The target was a DUF732 domain-containing protein from Mycobacteroides abscessus, and the binder was a nanobody.

Target sequence: MIRSITAAVVLALAFSPKAFADALDDQFVEHLRSVGIKVADSHMLVGNTAKTVCQMSQMGYGRAILVGAVQQDYPEYSDQTAGRFVSVAINNYCPS

Starting nanobody: QVQLQESGGGLVQAGGSLRLSCAVSGSIVNRNIMDWYRQAPGKQRELVASLLGTGFTSYADSVKGRFTITRDNAKNTVYLQMNSLKPEDTAVYYCHAGPQLRLGWGDGDQYWGQGTQVTVSS

In silico complex, binder last:
Amino acid sequence: MIRSITAAVVLALAFSPKAFADALDDQFVEHLRSVGIKVADSHMLVGNTAKTVCQMSQMGYGRAILVGAVQQDYPEYSDQTAGRFVSVAINNYCPS
Amino acid sequence: QVQLQESGGGLVQAGGSLRLSCAVSGSIVNRNIMDWYRQAPGKQRELVASLLGTGFTSYADSVKGRFTITRDNAKNTVYLQMNSLKPEDTAVYYCHAGPQLRLGWGDGDQYWGQGTQVTVSS
């Protein structure tokens, strides 16, 4: 009885850092869209902004500067939209 | 390779003013978040002021209304104007270039100066 034919393929996918990073960015963009945020930039660049927001939050930058930083990359976002972006970014990329 | 060099620190009487300068050896002052931190003896380093490439500024509550962060892109320099100085402002002040957005983590675009001493006497 042969039961482990697919185990090696699953392990190979689990050890691909690029595929894992891409999946996190795709998940993040899906989350942004689910809360009504328009995303027209590449998923990687949007993810890069979000990862930096998380890093800045952990370095002690206050929410107002985080919102301003998002609006520097995405000046079309209102204060409210950029605030939602900040919240989703922290939820998706900051360790809990 | 980017280097930050602070200047303008010194001894000043309470109520006085001082202007710190941070000379940057690369064209990053309009891309990176530019910050001033300070560290008093026996205390953790604290963020004092931040300036985004857009011109947006943010200040610690303890310095709001007294300190102003600015930049001169042509001179590649960031300033901290410190007015109405108090003995509690005594610290080593550090210039910091924070991470660039959109480029993300991993390229190490974070830079620290070596610091300049500010001492406010009563």

The site was largely helical. With each chain numbered sequentially rather than by an antibody scheme, the target offered a mostly nonpolar surface at M56, M59, Y61, A64, I65 and A69, and polar groups at D41, N48, T52, Q72 and D73. The nanobody met it with all three CDR loops and part of its framework. All structures and outcomes were computed, not measured, with each effect judged by comparing predicted interfaces. Each mutant was made from the best design so far, the incumbent.

The outcome of L101→Y was a predicted loss of binding. This CDR3 leucine had rested against target T52 and A69, whereas the mutant could not be placed reliably. The larger, rigid ring may have been hard to accommodate there.

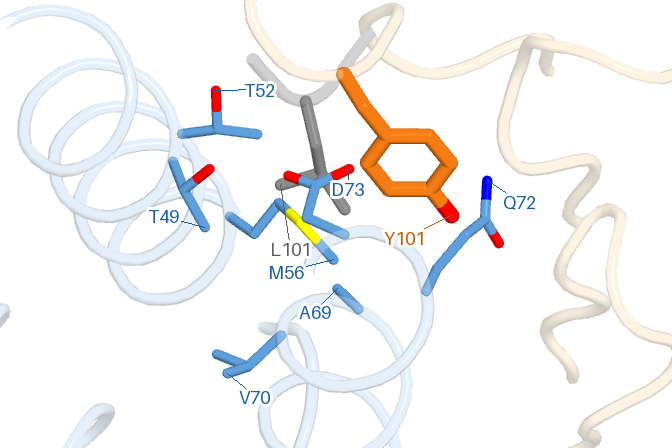
L101→Y beside target T52 and A69, with the old side chain gray, the new one orange and target residues blue. The close-ups each come from a single predicted structure, whose polar contacts are dashed; a bond that most other predictions lack is treated as absent in the text.

S50→K + L101→H left the modelled hold on the target much looser. S50 in CDR2 had touched target I65, and the mutant had no dependable pose. Either a charge beside that isoleucine or a polar ring in place of the leucine could have been responsible.

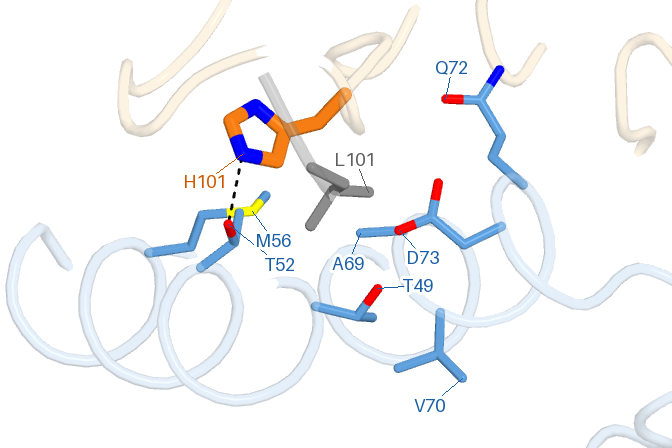
L101→H with target T52, M56 and A69.

Engineered into the incumbent, N32→Y + T54→R + W105→Y loosened predicted binding. N32 in CDR1 had lacked a steady partner, T54 in CDR2 had made a backbone hydrogen bond to target Q72, and W105 in CDR3 had leaned on target K51. With the new pose uncertain, no single swap could be blamed.

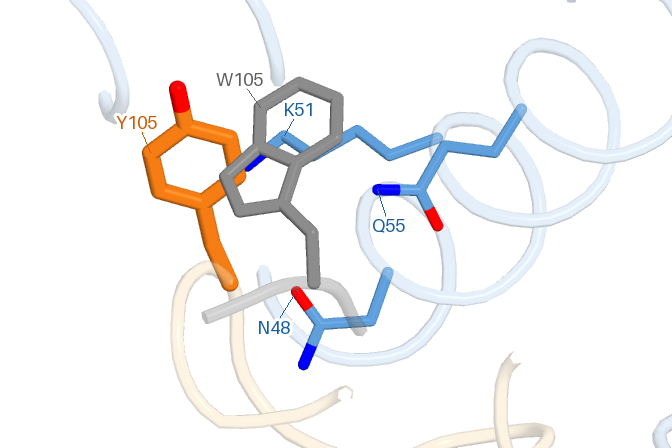
W105→Y near target N48, K51 and Q55.

Once I33→E was made, the computed interaction was severely undermined. The CDR1 isoleucine had lain against target M56 and Y61, and no convincing complex emerged with glutamate. A carboxylate probably lost too much hydration among these largely nonpolar neighbours.

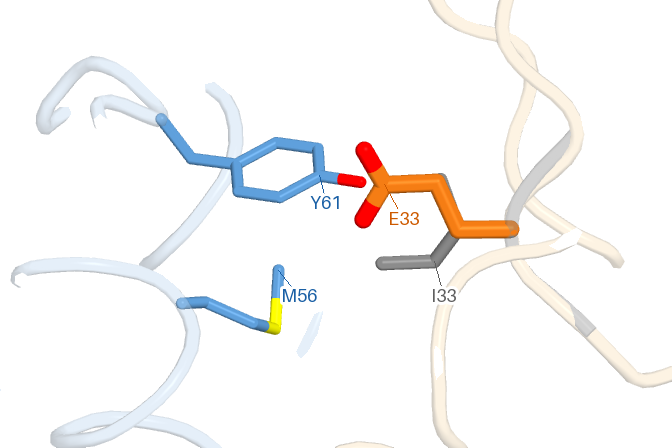
I33→E, laid onto the earlier pose, beside target M56 and Y61.

In terms of predicted binding, L52→T + Q100→N + Q110→F was a step backward. In CDR2, the shorter threonine kept target I65 and G68 but no longer reached A69, while binder F56 shifted from target A64 and I65 to G68. In CDR3, position 100 lost a faint touch on target T52, and position 110 still met target M59. Thinner CDR2 packing was a plausible cause, though not an isolated one.

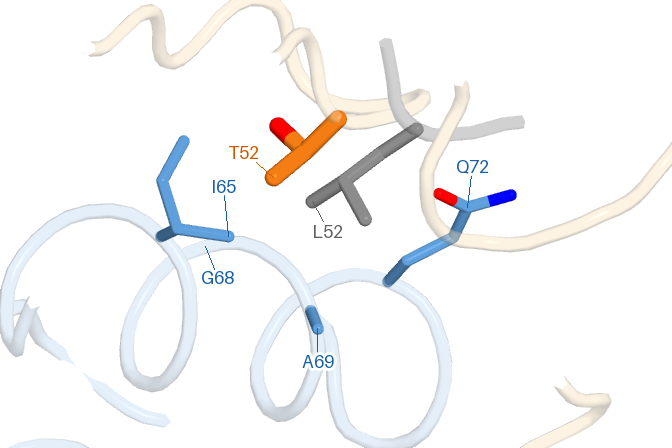
L52→T with target I65, G68 and A69.

The result of T54→I was a loss of modelled binding. Isoleucine retained both the packing and the backbone hydrogen bond with target Q72, so the local contacts offered no explanation. Elsewhere, binder S50 parted from target I65.

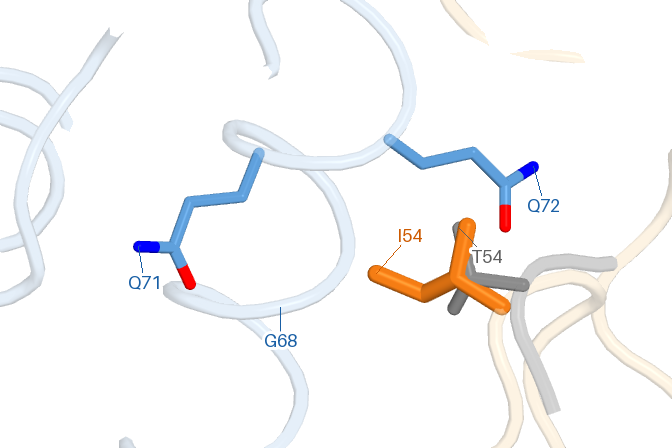
T54→I near target G68, Q71 and Q72.

G53→S + L103→M left the predicted hold tighter, and this mutant became the incumbent. The CDR2 serine kept the backbone hydrogen bond to target Q72 and added another through its hydroxyl, while position 103 in CDR3 had no stable partner before or after. Binder Y37 and L101 gained hydrogen bonds to target Y61 and D73 respectively, although binder I33 and T54 lost some packing. The serine seemed the likelier contributor, but the swaps were not tested apart.

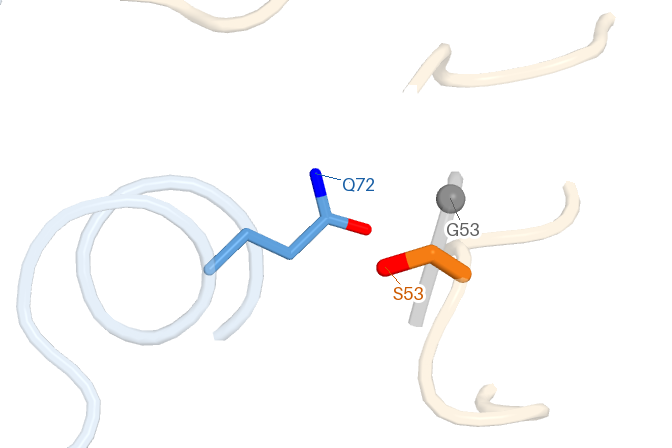
G53→S beside target Q72.

Built into the new incumbent, N30→S + S53→V + W105→Y roughly preserved predicted binding and was not retained. Position 30 in CDR1 stayed off the target, and valine exchanged the hydroxyl bond to target Q72 for packing while keeping the backbone bond. In the incumbent, W105 had covered target T52, M56, M59 and Y61; tyrosine lay instead against target N48 and K51. New packing by binder I33, T54 and P99 may have compensated.

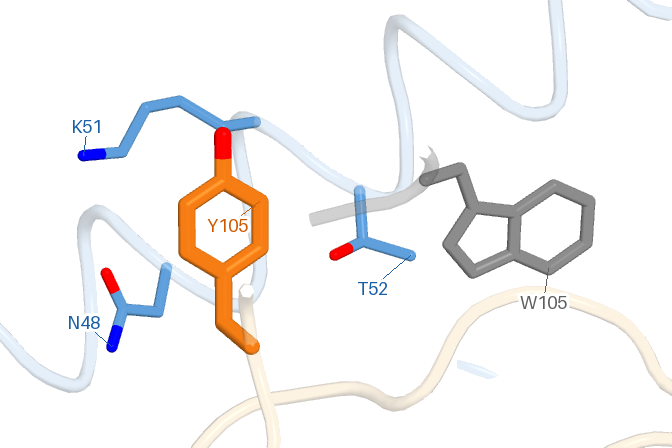
W105→Y near target N48, K51 and T52, with the old binder laid onto the new pose.

Once D35→H was made, the modelled interaction was greatly weakened. This CDR1 aspartate had both touched and hydrogen-bonded to target Y61, and the mutant found no reliable placement. A compact carboxylate is a good acceptor for a phenolic hydroxyl, and the bulkier imidazole presumably could not reproduce that geometry.

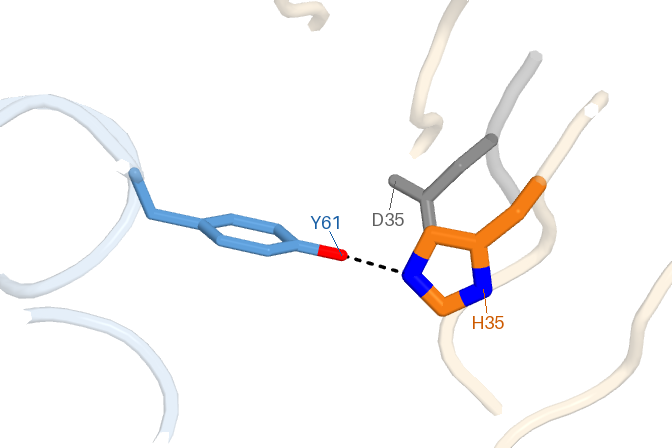
D35→H beside target Y61.

For predicted binding, S50→D + F56→L was a long step backward. Aspartate kept target I65 and also reached Y61, while leucine kept target I65 but lost the ring's contact with A64. Burying a charge, shrinking the CDR2 aromatic, or both may have cost more than the added contact returned.

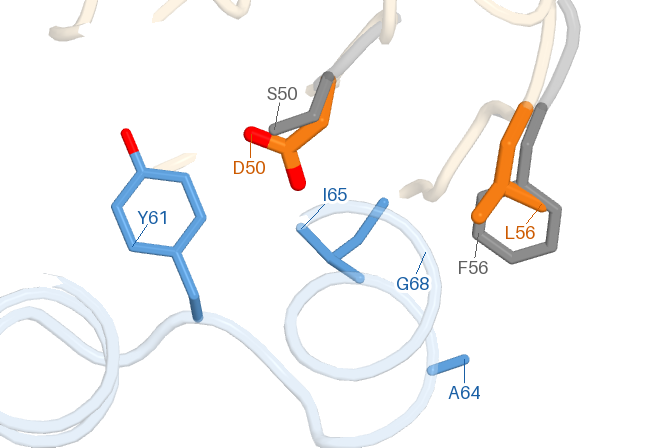
S50→D and F56→L with target Y61, A64 and I65.

The outcome of F56→I was no real change in computed binding, and the incumbent stayed. Phenylalanine had covered target A64 and I65, whereas isoleucine only grazed I65 and G68, and binder L52 picked up target A69. The ring therefore appeared dispensable, which cast more suspicion on the aspartate in the preceding mutant.

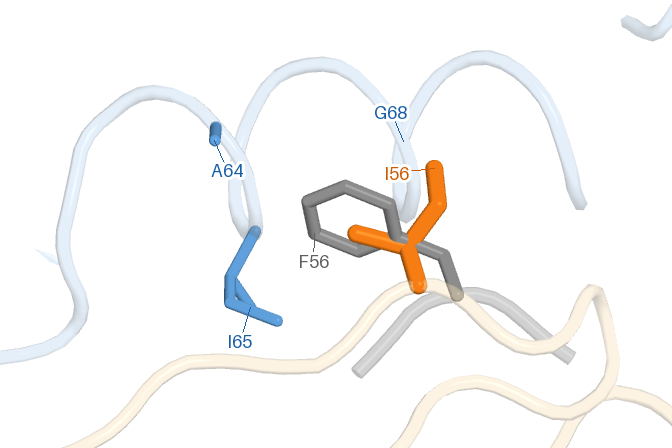
F56→I near target A64, I65 and G68.

F56→M + L101→Q left the expected hold far looser. Methionine preserved the contacts with target A64 and I65. Glutamine hydrogen-bonded to the backbone of target A69, but gave up leucine's packing against target T49 and M56 and its backbone bonds to target T52 and D73. Those losses pointed to position 101, without isolating it.

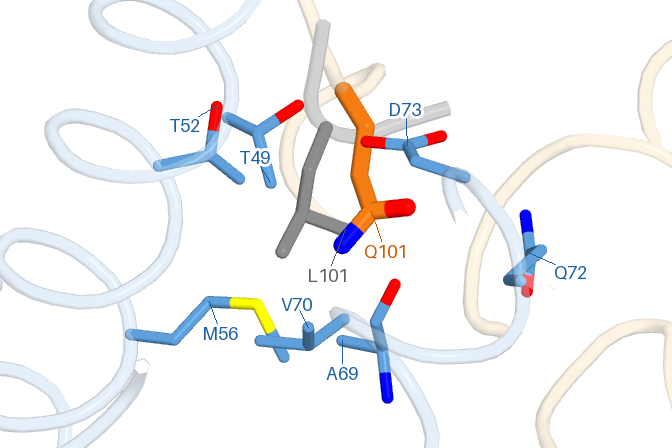
L101→Q among target T49, T52, M56, A69 and D73.

Engineered into the incumbent, R102→K tightened predicted binding and was carried forward. The CDR3 lysine kept arginine's salt bridge to target D41, its backbone bonds to target N48 and D73, and its packing against target L45 and D73. It also reached target Y74, suggesting that the slimmer side chain fitted better while supplying the same charge.

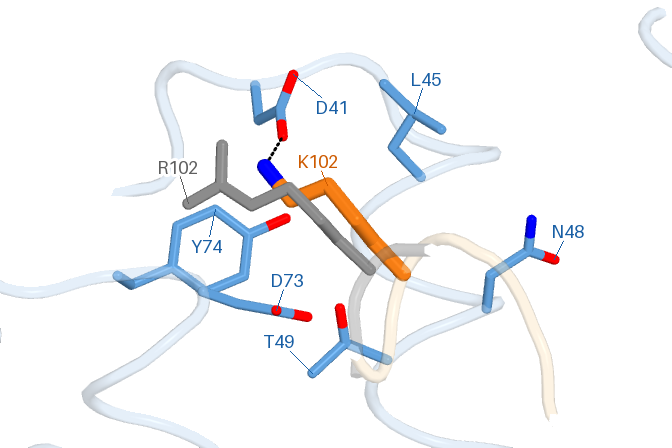
R102→K with target D41, L45, D73 and Y74.

Once S53→L + F56→E + L101→K was introduced, the computed interaction was badly undermined. No trustworthy pose remained. The swaps removed the hydroxyl bonded to target Q72 and put charges where nonpolar side chains had met target I65 and M56, so several causes were plausible.

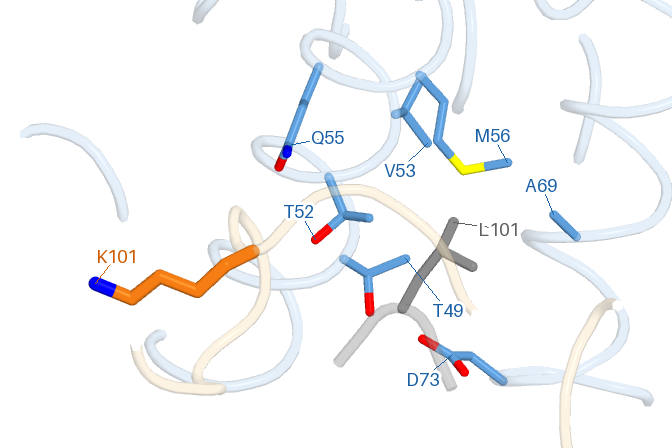
L101→K, laid onto the earlier pose, near target T52, M56 and A69.

In terms of modelled binding, I28→T fell short of the incumbent. Neither residue at this CDR1 position made steady contact with the target. Yet binder Y37 lost its hydrogen bond to target Y61, and binder L101 lost its contacts with target M56 and D73, hinting at an indirect effect through loop shape.

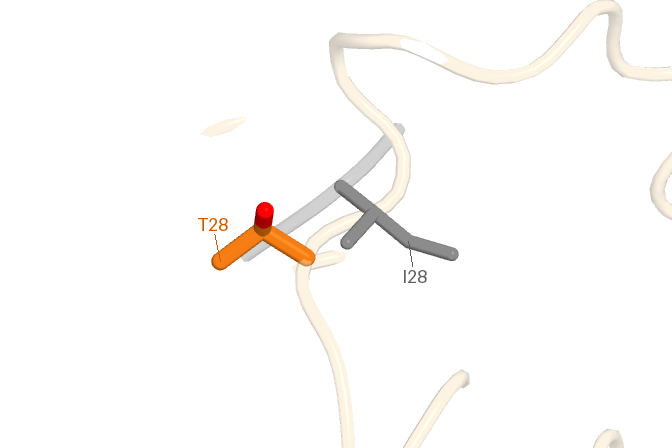
I28→T, with no target residue close enough to be drawn.

The outcome of I28→T + D109→Y was a large loss of predicted binding. Neither position engaged the target, but the bond from binder Y37 to target Y61 again disappeared, as did packing by binder L52 on target Q72 and binder L101 on target M56. Compared with I28→T alone, the CDR3 tyrosine seemed to add a penalty in this background.

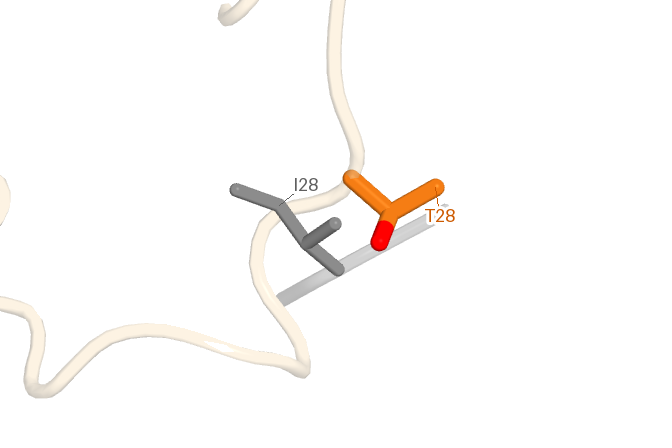
I28→T in the double mutant, with no target residue near enough to show.

N32→Y + T54→S + D109→Y left the modelled hold tighter, giving a new incumbent. Neither tyrosine had a steady partner, position 54 still only brushed target Q72, and binder S53 lost its side-chain bond to that glutamine. The contacts did not explain the gain, but D109→Y was evidently acceptable in this combination.

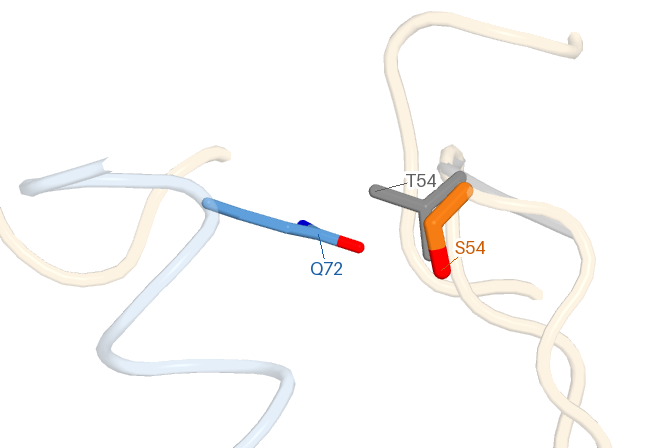
T54→S beside target Q72.

Introduced into that incumbent, S50→R + L52→V + W105→M sharply loosened predicted binding. The mutant could not be positioned with confidence. A bulky cation beside target I65, a shorter side chain at target G68 and Q72, and loss of the indole over target M56, M59 and Y61 could each have contributed.

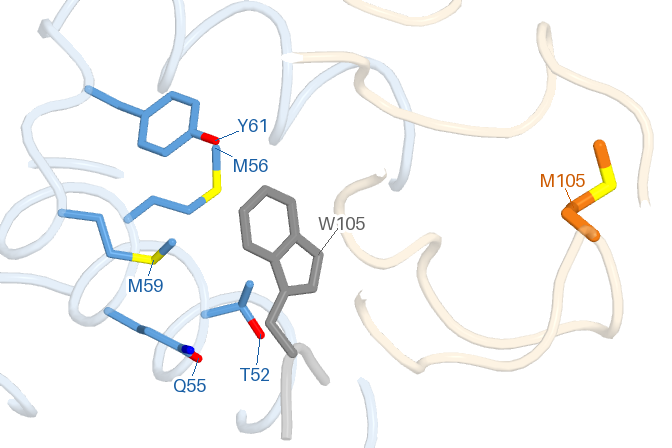
W105→M, laid onto the earlier pose, near target M56, M59 and Y61.

Once L52→M + K102→R + W105→F was made, the modelled interaction was much weaker. Methionine kept leucine's partners and added target A69. Arginine gained a salt bridge to target D73 but lost packing against target L45 and Y74, while phenylalanine lost target Y61 and the backbone bond to target Q55. Reversing the favorable lysine swap probably accounted for part of the decline.

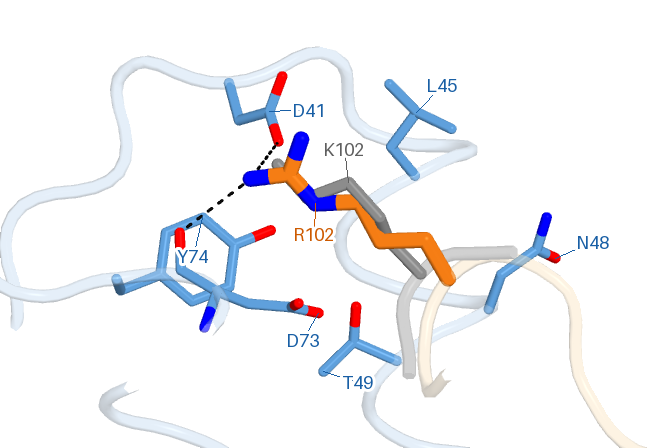
K102→R with target D41, L45, D73 and Y74.

The best design overall carried N32→Y + G53→S + T54→S + R102→K + L103→M + D109→Y. Its interface was confidently modelled, and its predicted binding was far better than that of the starting nanobody.

Final sequence: QVQLQESGGGLVQAGGSLRLSCAVSGSIVNRYIMDWYRQAPGKQRELVASLLSSGFTSYADSVKGRFTITRDNAKNTVYLQMNSLKPEDTAVYYCHAGPQLKMGWGDGYQYWGQGTQVTVSS

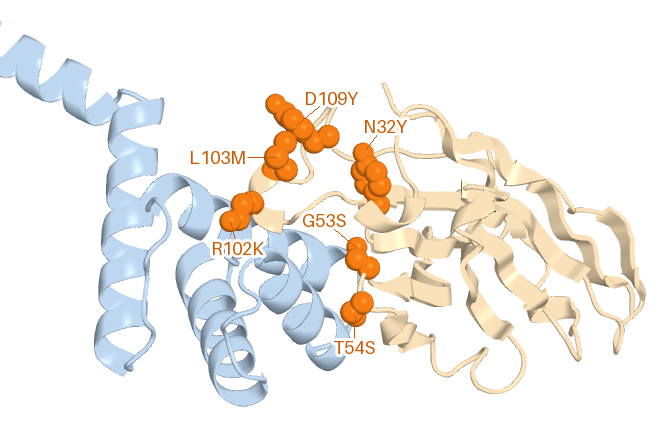
The final complex, with the target pale blue, the binder pale orange and side chains that differ from the start as orange spheres.

The predictions favored a CDR3 anchored by leucine at 101, against target T49, T52, M56 and A69, and lysine at 102, paired with target D41 and resting on L45 and Y74. Tryptophan at 105 covered the target's M56 and M59, although tyrosine was tolerated in one combination. Around target Y61, the preferred design offered hydrogen bonds from binder D35 and Y37 and packing from L47. In CDR2, it placed a small serine at 50 and leucine at 52 against target I65, with a backbone bond from position 53 to target Q72, while position 56 accepted either phenylalanine or isoleucine.

The predictions disfavored glutamate at binder position 33, histidine at 35, isoleucine at 54, tyrosine at 101 and threonine at 28, even though the last lay outside the interface. Charges at 50 and polar or charged residues at 101 also looked best avoided, although that evidence came only from mutants with several swaps.